Scientist: The target is bacterial translation initiation factor IF-1.

Target sequence: MAPPKRRGGAKPKGPKRDTRRTPDDEPRQTRSDAIEVTGTVVEPLPNAMFRVELENGHIVLAHISGKMRRHFIRILRGDKVTVELSPYDLSRGRVVYRFK

Starting binder: GPEDEAEIIFTLRKKGKIQKIIIRGRKKKGKPLKLSKKFRKKLKKIFKKLKKKFPKKMVENVINFINSFIKKNKNFKPELETIEEIEQ

In silico complex, binder last:
Amino acid sequence: MAPPKRRGGAKPKGPKRDTRRTPDDEPRQTRSDAIEVTGTVVEPLPNAMFRVELENGHIVLAHISGKMRRHFIRILRGDKVTVELSPYDLSRGRVVYRFK
Amino acid sequence: GPEDEAEIIFTLRKKGKIQKIIIRGRKKKGKPLKLSKKFRKKLKKIFKKLKKKFPKKMVENVINFINSFIKKNKNFKPELETIEEIEQ
């Protein structure tokens, strides 16, 4: 019985990066409840995350959105951005737009 | 320009309901104005409207952000400039 269960956990190659889910269809409205709010990037962090300070002084830890990543949008300290916040955890969000 | 103002923009989304709130303050040389009765009344109207349209927790979070924005920017005269409702 060779199946050392690795068959389930071992998807070593072909990471089926489910490409059928293209975030380009990220509609204007979110698919779930969301709060979008503006802020300024304080600094980039590892793993494509950013610390963003909102105009009220609140600091949000945010990932770059898949759409912005696919368009190679560079986000730098001082950039003004829109952050989509989780209604359940306002300290975490997703950067969905960068102002010029 | 943007250097002359502090603004915070909220867009609340829930299944075909969209509400945008914009609060602006202009930079001043440290003379904060008291919040006017008109501004407070306007905020109360907006909060009441939001409570009818959006989940309570979502509304509470937005209220907290607005209050924090006003507190942090007490050297700015806050104005509630635009409220947009967009339904899908």
């Amino acid at each position: 019985m060779a199946p050392p269960k690795r068959r389930g956990g071992a998807k070593p190659k072909g990471p089926k990066r489910d490409t059928r889910r293209t975030p380009d269809d990220e509609p204007r409205q979110t698919r779930s409840d969301a709060i979008e709010v503006t802020g300024t990037v304080v600094e980039p962090l590892p793993n494509a995350m950013f610390r963003v300070e909102l105009e009220n002084g609140h600091i949000v830890l945010a990932h770059i959105s898949g759409k912005m990543r696919r368009h190679f949008i560079r986000i730098l300290r001082g950039d003004k951005v829109t952050v989509e916040l989780s209604p359940y955890d306002l300290s975490r969000g997703r950067v969905v737009y960068r102002f010029k | 320009g943007p250097e002359d103002e502090a603004e915070i923009i909220f867009t609340l989304r829930k299944k075909g309901k969209i509400q945008k709130i914009i609060i602006r303050g202009r930079k001043k040389k440290g003379k904060p104005l008291k919040l006017s009765k008109k501004f407070r009344k306007k905020l109360k109207k907006i909060f009441k409207k939001l409570k009818k349209k959006f989940p309570k927790k979502m509304v509470e979070n937005v209220i907290n952000f607005i209050n924090s924005f006003i507190k942090k920017n007490k050297n700015f005269k806050p104005e509630l400039e635009t409220i947009e409702e967009i339904e899908q």

Colleague: Every structure and binding outcome here comes from computational prediction, not from measurement.

Scientist: What impact does K14H have on the binder's binding strength?

Colleague: Predicted binding strength increases greatly. K14, on the binder's first strand, only rests against target D33. Histidine keeps that contact and adds a hydrogen bond to the aspartate, which may anchor this end of the strand. Binder I8 and T11 also gain packing against target N56 and E36, respectively. This variant becomes the template, the design that further mutations build on.

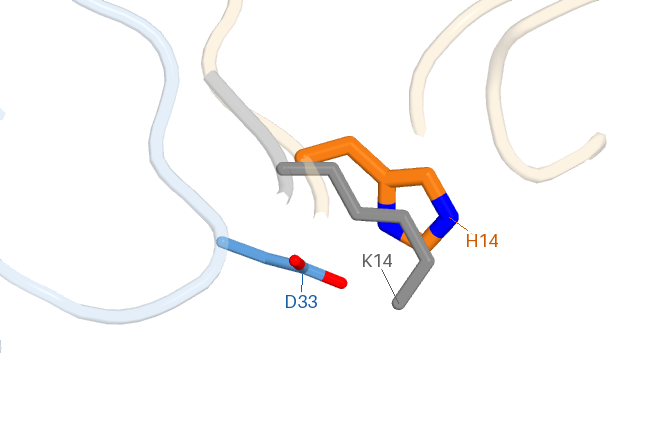
K14H beside target D33, with the old side chain gray, the new one orange and target residues blue. The close-ups each come from a single predicted structure, whose polar contacts are dashed; some don't hold up in repeat predictions, and the text doesn't count them.

Scientist: Is the F65V variant going to bind the target worse?

Colleague: Yes, it is predicted to bind worse. From the binder's second helix, F65 spreads over target V37, L54, N56, H58, L85 and L90, a largely hydrophobic patch. Valine reaches only N56, probably leaving much of that surface uncovered. The template keeps F65.

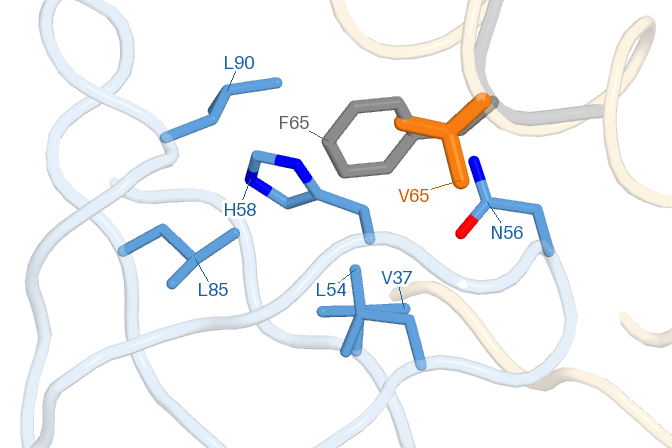
F65V with target V37, L54, N56, H58, L85 and L90.

Scientist: What would you expect from F69T?

Colleague: Expect much weaker binding, so the template is unchanged. Both side chains touch target E55 and N56 from the second helix, though threonine presumably covers less of that loop. Despite some new contacts elsewhere, binder E7 loses its salt bridge to target K80, and binder I8 leaves target V37 and N56. The ring may help seat the wider interface.

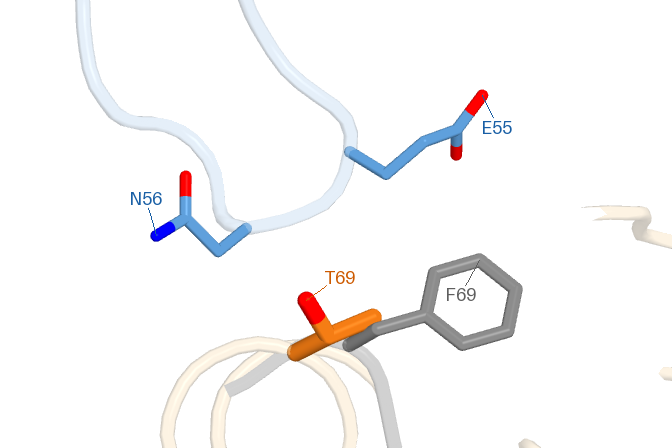
F69T with target E55 and N56.

Scientist: If the I9V variant were built, would it beat the template?

Colleague: Probably not; it falls short in the prediction, and I9 stays. Valine preserves this first-strand position's hydrogen bonds and packing with target T38, so the local contacts don't explain the drop. The one visible loss is the salt bridge from binder E7 to target K80.

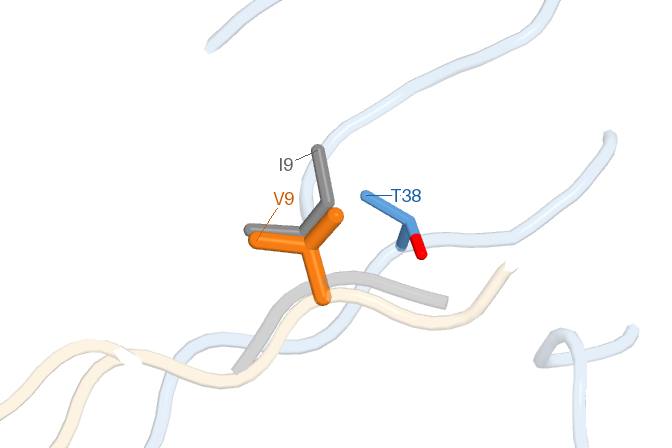
I9V with target T38.

Scientist: Does I9Y/F10Y/R13M/F65L give stronger binding than the template?

Colleague: No, modelled binding weakens sharply. On the binder's strand, Y9 keeps its backbone pairing with target T38 but loses another hydrogen bond to it, Y10 still touches target V37, and M13 replaces a salt bridge to target E36 with packing. On the helix, L65 retains only target L90 from the hydrophobic patch. The blame can't be pinned on any one mutation, and none is kept.

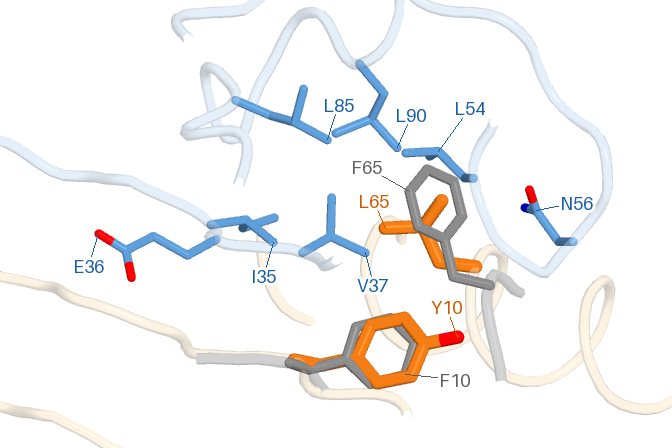
F65L and F10Y with target residues including V37, L54, L85 and L90.

Scientist: Tell me plainly whether T11I/R26K/F47Y/F65I helps or harms.

Colleague: It harms predicted binding, so the template stands. Binder I11 keeps the backbone hydrogen bond with target E36 but stops packing against it, and binder I65 reaches only target N56. Positions 26 and 47, on the binder's second strand and first helix, have no lasting target contact before or after. Lost packing is a plausible cause, but the four effects can't be separated.

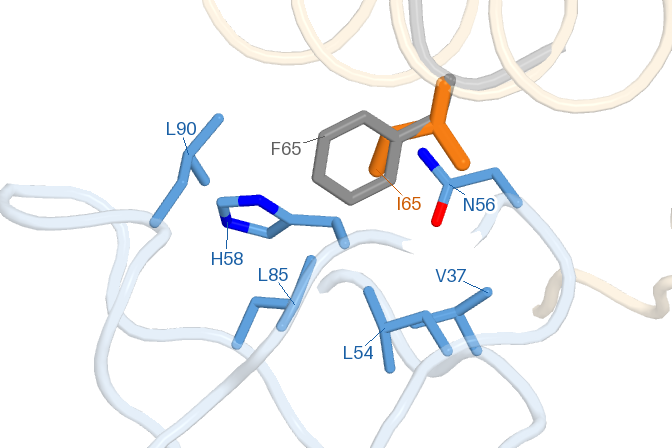
F65I with target V37, L54, N56, H58, L85 and L90.

Scientist: How does F65D affect binding strength?

Colleague: Computed binding strength decreases steeply, and the mutation is dropped. Aspartate forms hydrogen bonds with target N56 and H58 but gives up all the ring's packing. Drawing a charge out of water beside valine and leucine side chains is costly, and the new bonds probably can't repay it.

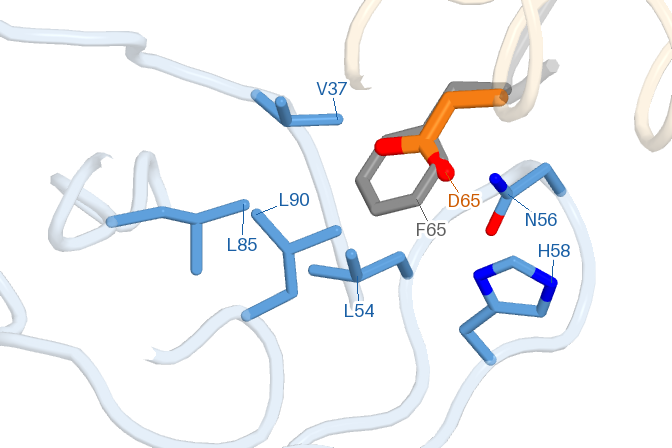
F65D with target V37, L54, N56, H58, L85 and L90.

Scientist: Will the F10I variant bind worse?

Colleague: No, the prediction is better, and F10I joins K14H in the template. Either side chain lies against target V37. Elsewhere, binder R13 gains a salt bridge to target E84, while binder T11 loses its packing on target E36. The contacts at position 10 don't explain the gain, though isoleucine's beta-branched shape suits a strand and may fit here more easily.

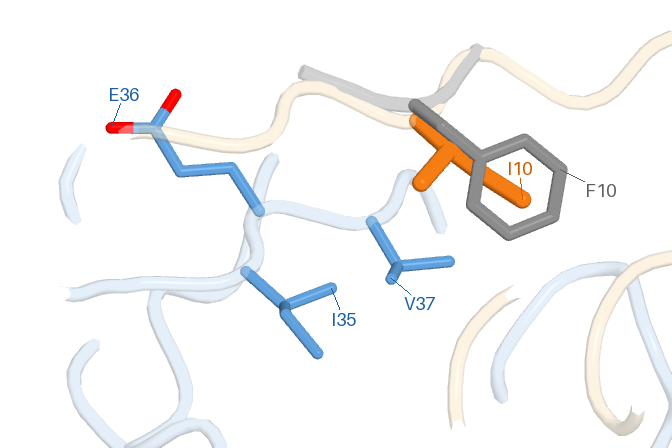
F10I with target I35, E36 and V37.

Scientist: What should I expect if I8L is applied?

Colleague: Expect weaker binding, most likely. Binder I8 reaches from the first strand to target V37, E55 and N56, whereas leucine touches only E55. The two are the same size, so the position of the branch seems to matter for spanning the target's strand and loop. I8 stays.

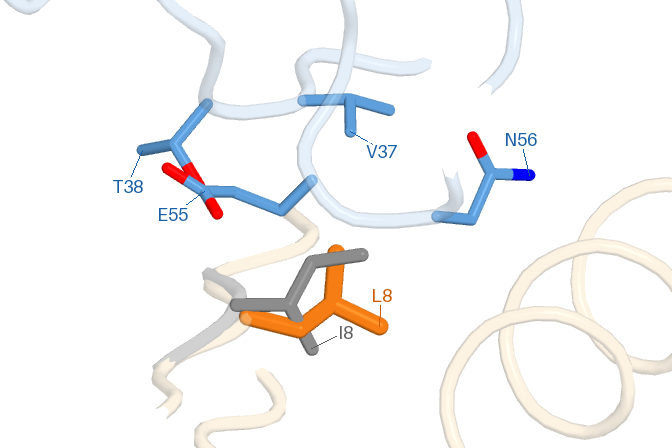
I8L with target V37, T38, E55 and N56.

Scientist: Assuming the F69N variant were made, would it outdo the template?

Colleague: Probably not; its predicted binding is weaker, so F69 remains. Asparagine trades the ring's packing on target E55 and N56 for a hydrogen bond to N56 and contact with target H58. The binder also shifts, with its I8 leaving target V37 and its I9 losing a hydrogen bond to target T38. As with threonine, a smaller polar residue here seems to unsettle the strand.

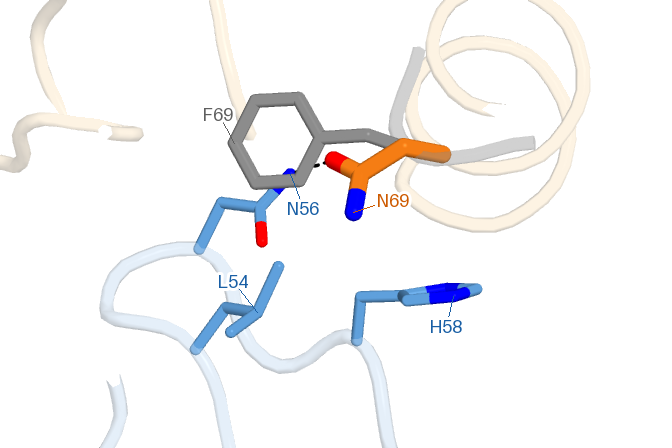
F69N with target L54, N56 and H58, the old binder overlaid on the new pose.

Scientist: Does T11H/M58T/K72A/E87N strengthen binding?

Colleague: No, modelled binding is far weaker, and the binder sits differently. Its H11 loses the backbone pairing with target E36. On the second helix, T58 keeps target P87 but loses methionine's reach to D33 and I35, and A72 can't form lysine's salt bridge to target E53. The binder's loop residue E87 only grazes target T30, and N87 makes no stable contact. Several of these losses could contribute, and all four mutations are discarded.

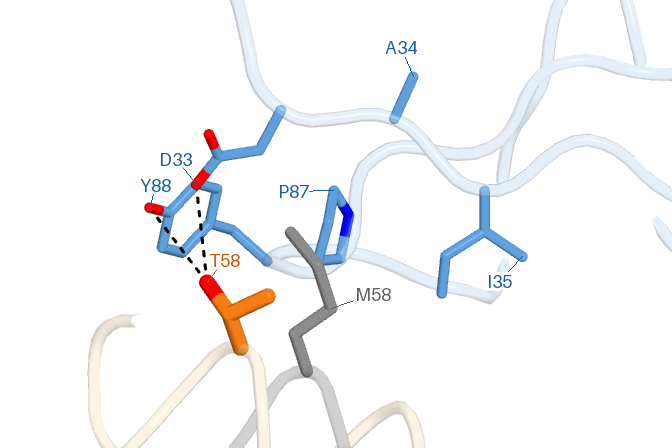
M58T with target D33, A34, I35, P87 and Y88.

Scientist: Plainly, does K72E help or harm?

Colleague: It harms binding in the prediction. The salt bridge to target E53 disappears, and the glutamate just brushes target N56. A negative charge is probably unwelcome near the target's acidic E53 and E55, so the template keeps K72.

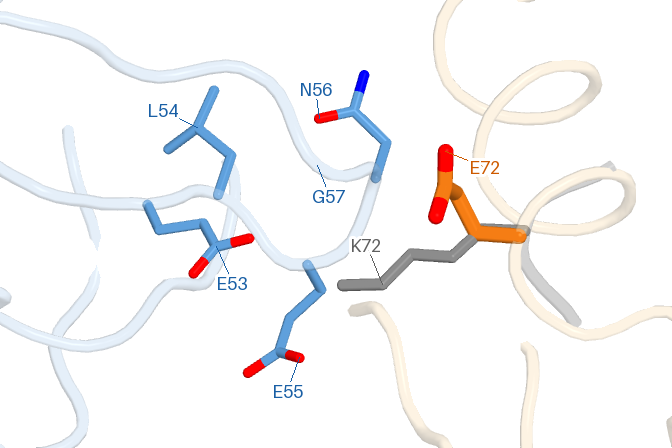
K72E with target E53, L54, E55, N56 and G57.

Scientist: What is the impact of R13K?

Colleague: Predicted binding strength is essentially unaffected, and the template stays as it is. Lysine keeps the backbone bond with target A34 and the salt bridge to target E36. It loses arginine's hydrogen bonds to the backbone of target Q29 and T30, and the bridge to target E84, which suggests those extra links add little.

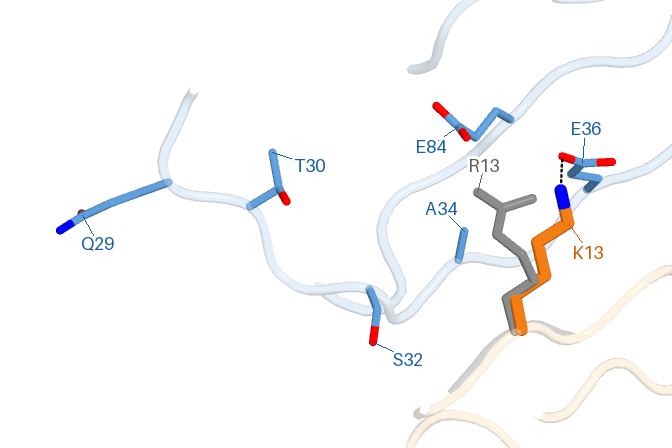
R13K with target Q29, T30, S32, A34, E36 and E84.

Scientist: Is the N61S variant going to bind worse?

Colleague: No, about equally, by the prediction. On the binder's second helix, N61 donates a hydrogen bond to the backbone of target P87 and leans on target L90. Serine keeps only the L90 contact. That hydrogen bond may be worth little more than one to water. With nothing gained, N61 stays.

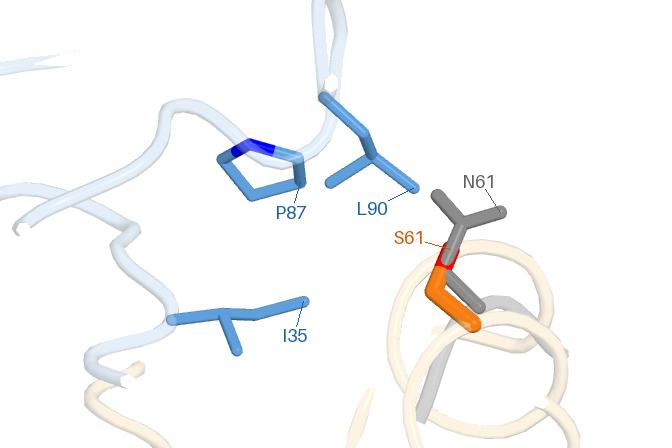
N61S with target I35, P87 and L90.

Scientist: What would you expect with I9N?

Colleague: Expect far weaker binding, so I9 is retained. Asparagine still pairs with the backbone of target T38 but loses the packing and the other hydrogen bond there. Binder E7 also parts from target K80. Valine keeps the T38 contacts and suffers less, so a hydrophobic, strand-favoring side chain appears to matter here.

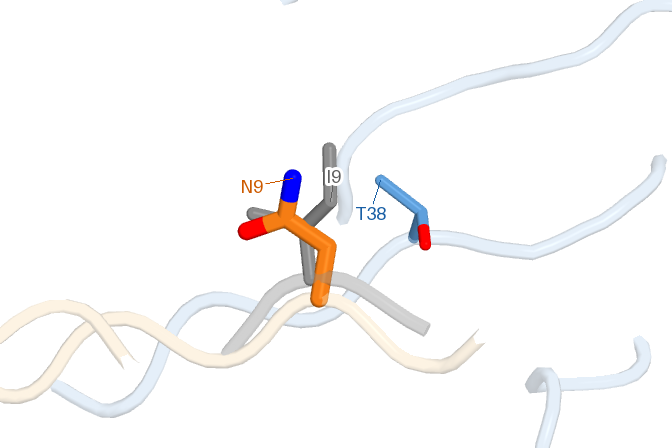
I9N with target T38.

Scientist: If R13F/I46L/K51R/F65I were built, would it beat the template?

Colleague: Most likely, yes; predicted binding improves, and all four mutations enter the template. Binder F13 keeps the backbone bond with target A34 and exchanges arginine's salt bridges for packing on target R31, A34 and E36. Binder I65 touches only target V37 and N56, while positions 46 and 51 on the first helix make no lasting contact either way. Since the other variants replacing F65 fare worse, the ring at 13 is a tempting explanation, but no variant isolates it.

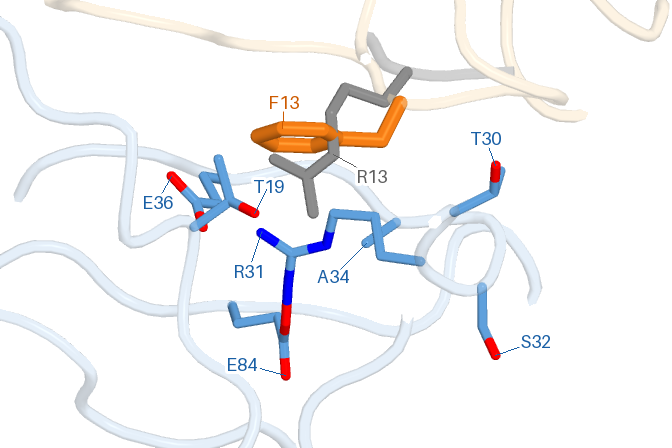
R13F with target residues including T30, R31, A34, E36 and E84.

Scientist: Does F13Y bring about stronger binding than the template's?

Colleague: No; computed binding roughly matches it, and F13 stays. Tyrosine keeps the same packing on target R31, A34 and E36 and the same backbone bond, and adds a hydrogen bond to E36. That bond may only offset the cost of taking water away from both partners.

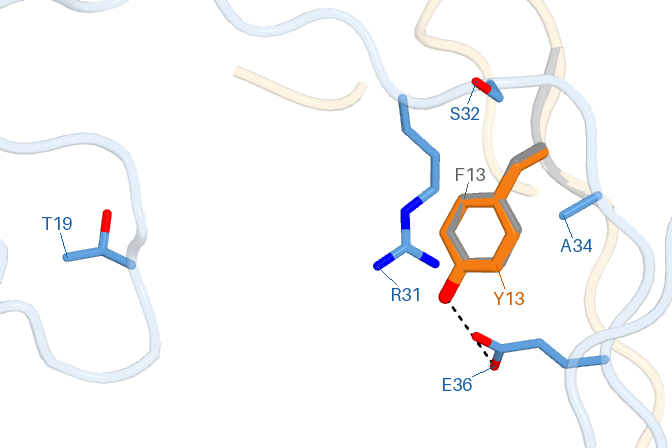
F13Y with target T19, R31, S32, A34 and E36.

Scientist: Which design comes out best overall?

Colleague: The one carrying F10I/R13F/K14H/I46L/K51R/F65I. It is predicted to bind far better than the starting binder, and its interface is modelled with confidence.

Final binder: GPEDEAEIIITLFHKGKIQKIIIRGRKKKGKPLKLSKKFRKKLKKLFKKLRKKFPKKMVENVINIINSFIKKNKNFKPELETIEEIEQ

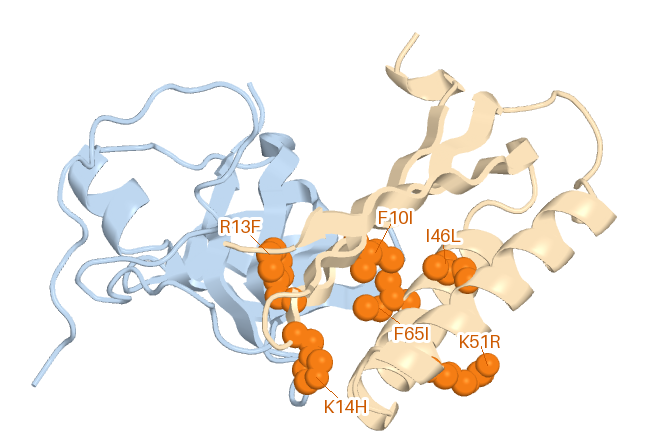
The whole final complex, with the target pale blue, the binder pale orange and side chains that differ from the start as orange spheres.

Scientist: So what does this target want from a binder?

Colleague: The predictions favor a strand that pairs backbone to backbone with target A34, E36 and T38. Along that binder strand, they favor isoleucine at 8, 9 and 10, and a histidine at 14 that hydrogen-bonds to target D33. Position 13 accepts either a positive side chain bridging to target E36 or, alongside the final design's other mutations, an aromatic ring lying against it.

On the binder's second helix, they favor phenylalanine at 69 against the target's E55 and N56 loop, and a positive charge at 72 facing target E53. Position 65 needs a hydrophobic side chain: phenylalanine beats valine and aspartate in direct comparisons, though the best design manages with isoleucine. Binder T11 and M58 look worth keeping, but that evidence comes only from combined mutations.

The predictions argue against small polar residues at binder positions 9 and 69, negative charges at 65 and 72, and even the conservative swaps I8L and I9V. Extra hydrogen bonds are no guarantee of improvement, especially when they come at the cost of hydrophobic packing.